Client: The site on this DUF4242 domain-containing protein mixes greasy side chains, charged ones, and loops rich in proline and glycine. How does a nanobody cover such a surface without stranding polar groups away from water?

The target is: MARFLIERHIPGIEKMGPAELKAVARKSNNVLAELGSTIRWEHSFILNGKTFCVYEAPDEELIREHARLSGFPCNSILPVAGLLDPSMGE

The starting nanobody is: EVQLVESGGGTVQPGGSLRLSCEVSGTSVDKLDLGWDRQAPGKQRELVATIYSFGVILYADSVKGRFAISRDKDKNTVYLEMNNLKPEDTAVYYCDVKRLNSNLILEHLSWGQGTQVTVSS

Co-folded model of the target and the binder:
């Protein structure tokens, strides 16, 4: 299992309200259920016209398959080497 | 080559209805994020409605409840049903691909010239 950062270009995503975002999340969740328990969506950051999504998966192929089945863009997939946070400097 | 052709514009009275069509060739409509923009004289182009390939629809606040976007895979066409039209809806309406792969721009996409909608008493 590895963690990935996925860039998705979605023009207008920043203008979506709760109802639209609920529909996006439901689409993602339905595809995750089809793919099984080895892929997990942690959360996504919404920016102007794009998202950065954090997933755990065994490899990039399963992330690309999730994007294909959902119709979500998958502009880049970056493996995460680690996490750094302020508590590590204590 | 992907081509977009708009039609269905015209002149209507306030409160009237129109249906715009955007006929797509070169690819399937359900593989694109497609939508409608509009531009009134002397104003900036504004987003009206988008139907994303993942099935979600986004409307501008000014048209929610009055306009409906849809797509027909058999005819490879995106529609904009416009109801309860107001003078402020007067503009040229453009069918637009909202998401492009970088290799699909300019040389492989042919834009339409838009379709005029005029709402006047």
């Amino acid at each position: 299992m590895a963690r990935f950062l996925i860039e998705r270009h979605i023009p207008g995503i920043e203008k979506m309200g709760p109802a639209e975002l609920k529909a996006v999340a439901r689409k993602s969740n339905n595809v995750l259920a089809e793919l099984g328990s080895t892929i997990r969506w942690e959360h996504s950051f919404i920016l102007n016209g794009k998202t950065f999504c954090v997933y755990e998966a065994p490899d990039e192929e399963l992330i690309r398959e999730h994007a294909r089945l959902s119709g979500f863009p998958c502009n880049s997939i970056l493996p995460v080497a680690g996490l750094l946070d302020p508590s590590m400097g204590e | 080559e992907v081509q977009l052709v708009e039609s269905g514009g015209g002149t209507v009275q306030p409160g009237g209805s129109l249906r715009l069509s955007c006929e797509v060739s070169g690819t399937s409509v359900d593989k694109l994020d497609l939508g409608w923009d509009r531009q009134a004289p002397g104003k900036q182009r504004e987003l009206v409605a988008t139907i994303y390939s993942f099935g979600v629809i986004l409307y501008a606040d000014s048209v929610k409840g009055r306009f409906a976007i849809s797509r027909d895979k058999d005819k490879n066409t995106v529609y904009l049903e416009m109801n309860n039209l107001k003078p402020e809806d007067t503009a040229v309406y453009y069918c637009d691909v909202k998401r492009l792969n970088s290799n699909l721009i300019l040389e492989h996409l042919s834009w339409g010239q838009g379709t005029q909608v005029t709402v006047s008493s």

Consultant: It has to match shape while finding partners for the polar atoms it buries. Every structure and outcome here comes from a computer model, not an assay. Numbering runs sequentially along each chain, not by an antibody scheme, and each variant is built on and compared with the best design so far.

Client: Take the binder's F to L at position 54 with L to G at position 58, both in CDR2. F54 rests against the target's I10, V24, G71 and F72, and L58 against G12, K15 and M16.

Consultant: Predicted binding is far weaker, and the model cannot place the nanobody reliably. Both mutations remove nonpolar surface, a plausible cause, but their shares cannot be separated.

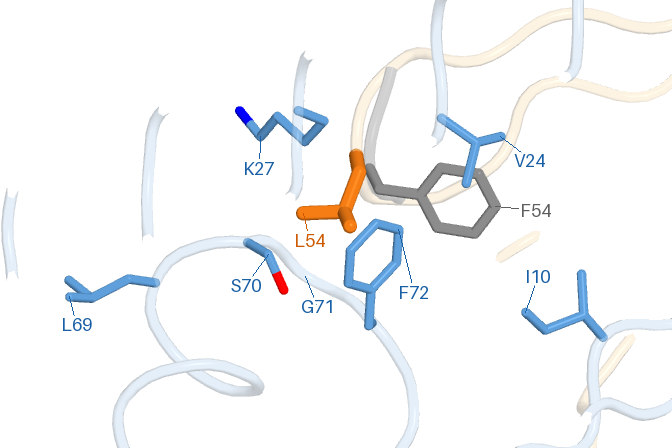
F to L at position 54, overlaid on the earlier pose near I10, V24, G71 and F72, with the old side chain gray, the new one orange and target residues blue. Only one of the repeated predictions is pictured each time, with dashes for its possible hydrogen bonds; only those that persist from model to model count as bonds in the text.

Client: What about Y to S at position 52? This CDR2 tyrosine touches the target's I10, P11 and M16 and hydrogen-bonds to the P11 backbone.

Consultant: That is a large predicted loss, with no dependable binding geometry. Serine keeps a hydroxyl, but probably cannot reach as far or replace the ring's packing.

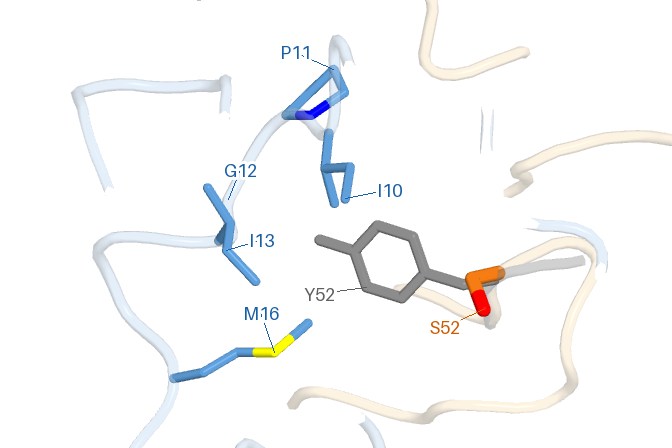
Y to S at position 52, overlaid on the earlier pose near I10, P11 and M16.

Client: And I to F at position 57, where the CDR2 isoleucine only grazes the target's E20?

Consultant: It is predicted to be harmless but no improvement, so I57 stays. Phenylalanine also just skims E20, suggesting that the extra bulk has little to press against. Elsewhere, the binder's K98 settles against P11.

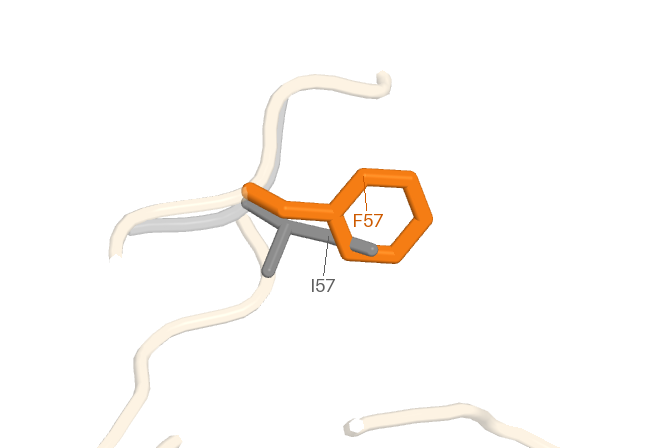
I to F at position 57, with no target residue close enough to draw.

Client: In CDR3, R99 lies against the target's P73. How does R to W at position 99 fare?

Consultant: It ranks lower, and its placement is uncertain. Tryptophan often stacks well on proline, but a broad, rigid ring may not fit where a flexible arginine does.

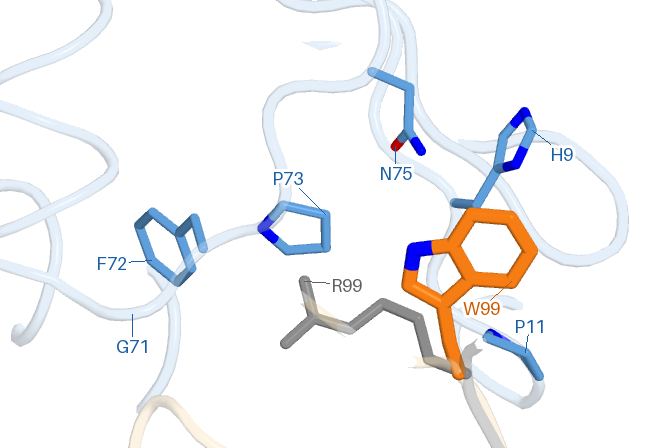
R to W at position 99, near P11, F72 and P73.

Client: Suppose we make Y to I at position 52, replacing the ring beside the target's I10, P11 and M16.

Consultant: That is predicted to destabilize the complex severely, leaving no trustworthy pose. Isoleucine is greasy but has neither a flat face nor a hydroxyl, so hydrophobicity alone seems insufficient.

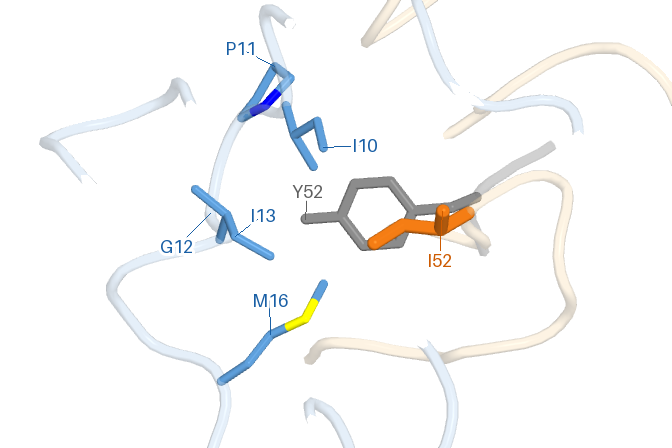
Y to I at position 52, near I10, P11 and M16.

Client: The binder's S53 hydrogen-bonds to the target's G71 backbone. What does S to N at position 53 do?

Consultant: The ranking is essentially unchanged, and S53 remains. Asparagine merely brushes G71 without that bond, which suggests the bond contributes little.

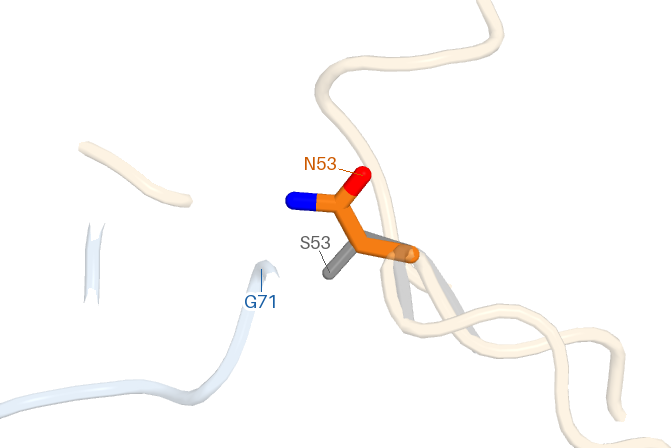
S to N at position 53, beside G71.

Client: Consider F to I at position 54 with V to L at position 56. F54 meets the target's I10, V24, G71 and F72, while V56 meets M16, E20, A23 and V24.

Consultant: The pair ranks far lower, and the model settles on no convincing arrangement. Both positions stay hydrophobic, so shape probably matters, though either mutation could be responsible.

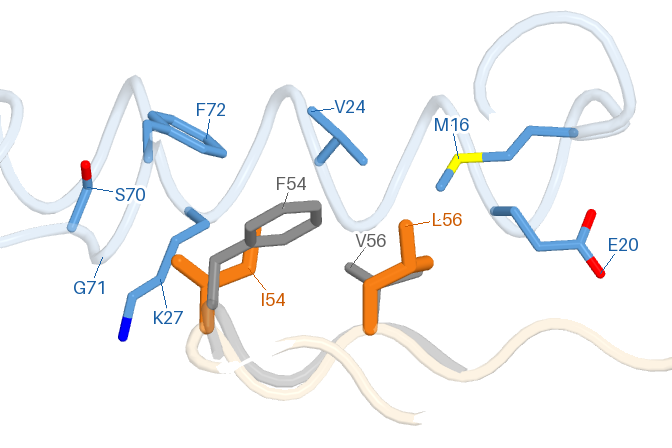
F to I at position 54 and V to L at position 56, overlaid on the earlier pose near M16, E20, V24 and F72.

Client: How about K to D at position 31 with K to R at position 98? K31, in CDR1, has no lasting target contact, and K98, in CDR3, lightly touches P11.

Consultant: The pair is predicted to be neutral and is not kept. D31 makes no lasting contact either, and R98 only grazes P11. Neither seems engaged enough to matter, even with the charge reversed at 31.

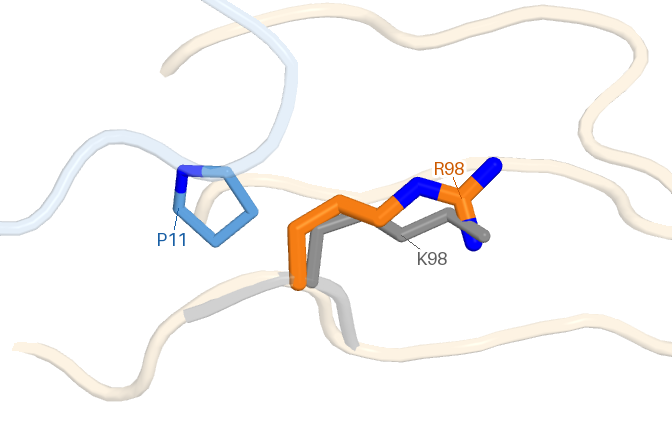
K to R at position 98, beside P11.

Client: What of L to M at position 100 with L to Q at position 104? Neither CDR3 leucine holds a contact with the target.

Consultant: Predicted binding is stronger, making this the best design so far. Neither new residue touches the target consistently, so the contacts do not explain the gain, and neither mutation can claim it alone.

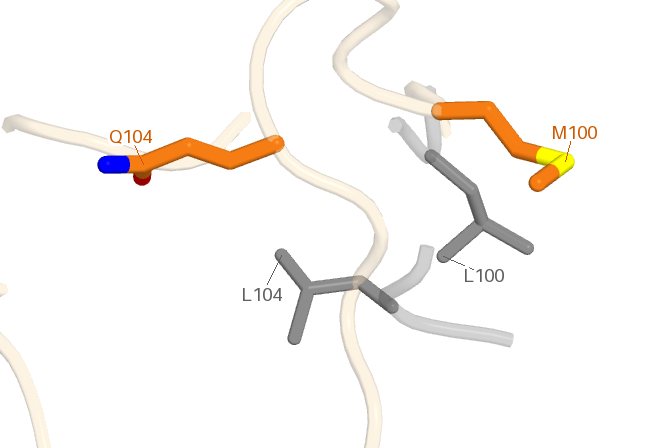
L to M at position 100 and L to Q at position 104, with no target residue close enough to draw.

Client: The binder's N103, also in CDR3, has no regular partner on the target. What happens with N to W at position 103?

Consultant: It is predicted to be harmful, and the docking becomes doubtful. No lost contact accounts for that; perhaps the large ring disturbs the loop's shape.

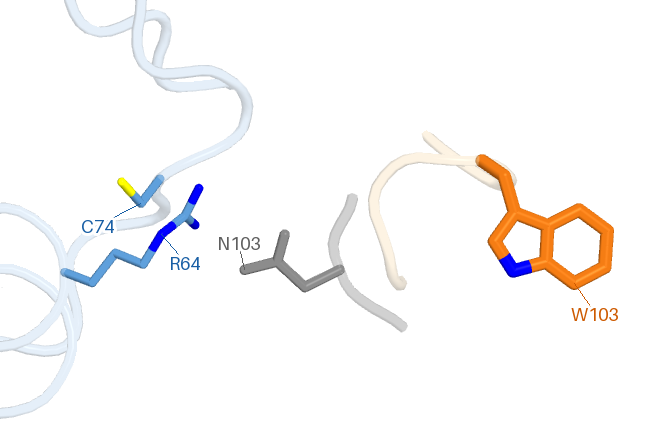
N to W at position 103, overlaid on the earlier pose near R64 and C74.

Client: And K to W at position 98, where the lysine just reaches the target's P11?

Consultant: This is a predicted gain, and W98 joins the best design so far. It packs against P11, plausibly because a broad aromatic face suits proline better than lysine or arginine does. The binder's M100 now meets F72, while Q104 hydrogen-bonds to the R64 backbone and pairs backbone to backbone with C74. The ring may help seat the whole loop.

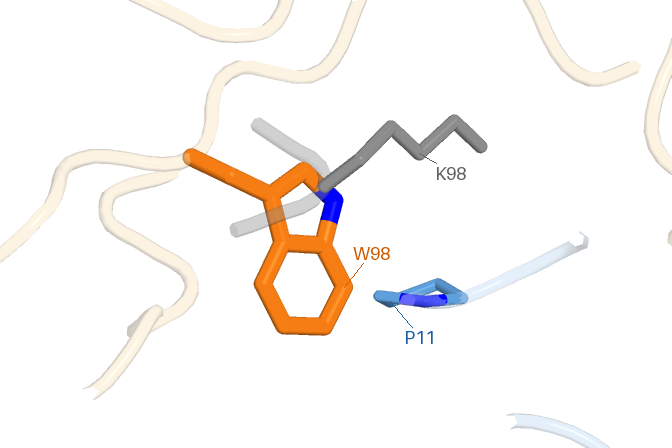
K to W at position 98 beside P11, with the old binder overlaid on the new pose.

Client: Take I to V at position 57 with I to R at position 105. I57 skims the target's E20, and I105, in CDR3, leans on N75.

Consultant: This variant ranks lower. V57 still skims E20, while R105 keeps the N75 contact and adds a hydrogen bond to its backbone. Sheltering a charge may cost more than that bond returns, but the valine's effect is not isolated.

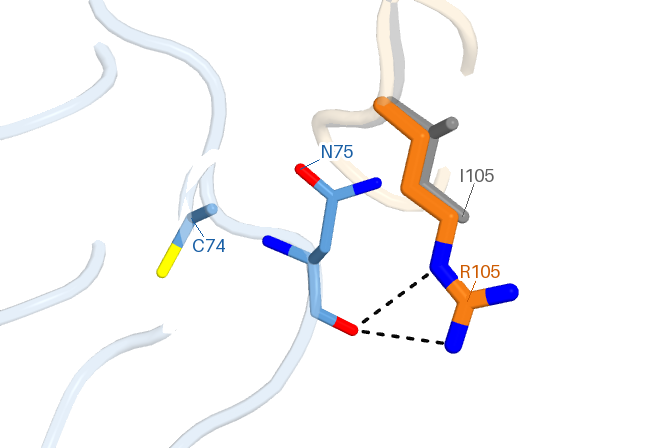
I to R at position 105, near C74 and N75.

Client: What about V to I at position 56, where valine sits against the target's M16, E20, A23 and V24?

Consultant: Predicted binding is about the same, so V56 stays. Isoleucine keeps E20, A23 and V24 but loses M16, and the binder's F54 loses V24. The extra carbon seems to rearrange the packing without improving it.

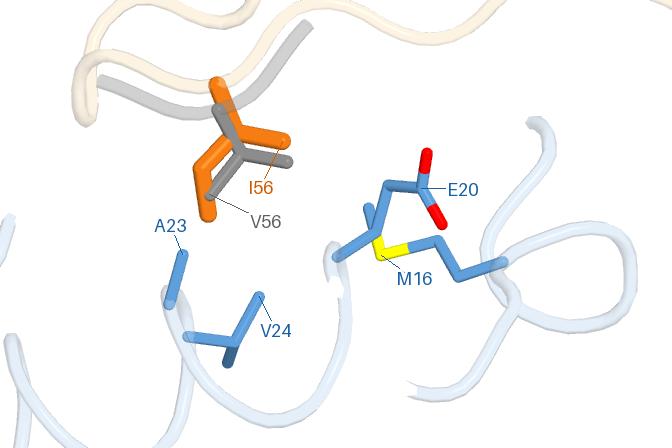
V to I at position 56, among M16, E20, A23 and V24.

Client: Y52 now packs against the target's I10 and M16 and still bonds to the P11 backbone. How does Y to H at position 52 compare?

Consultant: It is predicted to be very harmful. Histidine retains only M16, although the binder's L106 picks up P11. Together with serine and isoleucine, this suggests that the site needs tyrosine's combination of a large ring and a far-reaching hydroxyl.

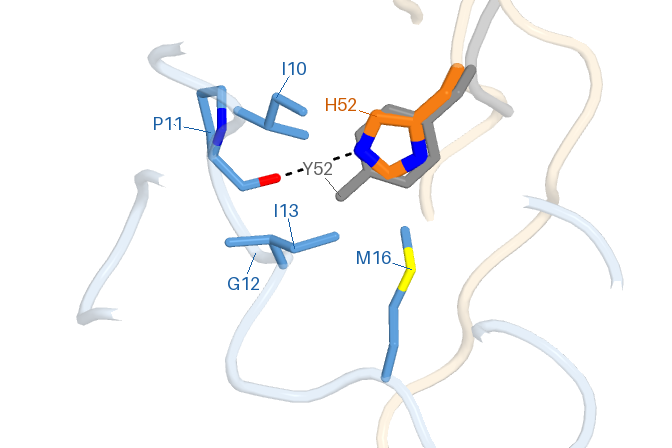
Y to H at position 52, near I10, P11 and M16.

Client: And D to T at position 33? That CDR1 aspartate makes no persistent target contact.

Consultant: It is predicted to stabilize the complex and enters the best design so far. T33 has no persistent contact either, but the binder's L106 gains one with P11. The effect is presumably indirect, perhaps because removing a charge lets nearby side chains settle.

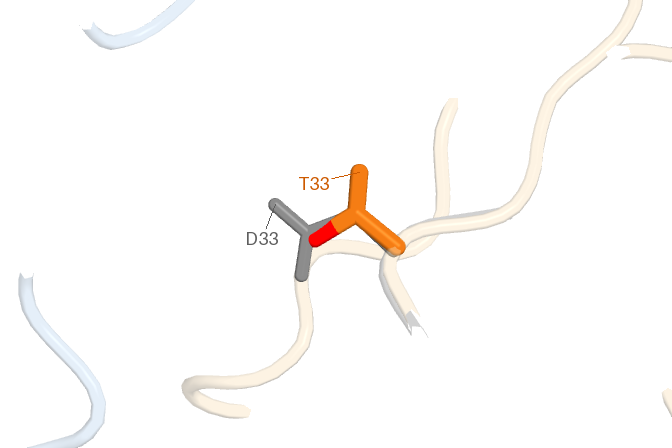
D to T at position 33, with no target residue close enough to draw.

Client: Consider F to S at position 54 with L to I at position 106. F54 now touches the target's I10, M16, V24, G71 and F72, and L106, in CDR3, touches P11 and P73.

Consultant: Predicted binding is much weaker, with no credible pose. Swapping a well-surrounded ring for a small polar group is the likelier cause, though the altered branching at 106 could contribute.

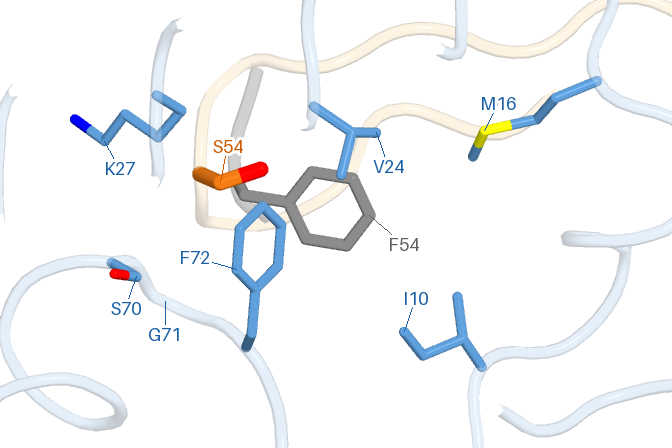
F to S at position 54, near I10, M16, V24 and F72.

Client: Which design comes out best overall?

Consultant: The one carrying T33, W98, M100 and Q104. It ranks far above the start, with moderate confidence in its predicted interface.

Its sequence is: EVQLVESGGGTVQPGGSLRLSCEVSGTSVDKLTLGWDRQAPGKQRELVATIYSFGVILYADSVKGRFAISRDKDKNTVYLEMNNLKPEDTAVYYCDVWRMNSNQILEHLSWGQGTQVTVSS

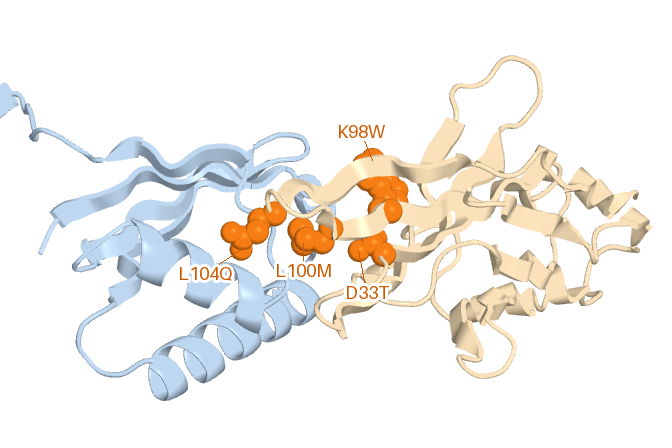
The final complex, with the target pale blue, the binder pale orange and side chains that differ from the start as orange spheres.

Client: So what does this target want from a binder?

Consultant: The predictions favor a largely nonpolar CDR2 face around the target's I10, M16 and V24. Y52 supplies a ring and a bond to the P11 backbone, F54 bridges those three residues and F72, and V56 and L58 pack alongside. The case for F54 is less direct, since it only changes in paired mutations.

In CDR3, they favor tryptophan at 98 against the target's P11, with nonpolar M100 and L106 covering F72 and the prolines, I105 against N75, and polar Q104 bonding to R64 and the C74 backbone. In CDR1, neutral threonine is preferred to aspartate at 33.

Positions 53, 56 and 57 tolerate the single mutations tried. The predictions argue against shrinking the rings at 52 or 54, placing tryptophan at 99 or 103, and assuming that an added hydrogen bond makes a better design.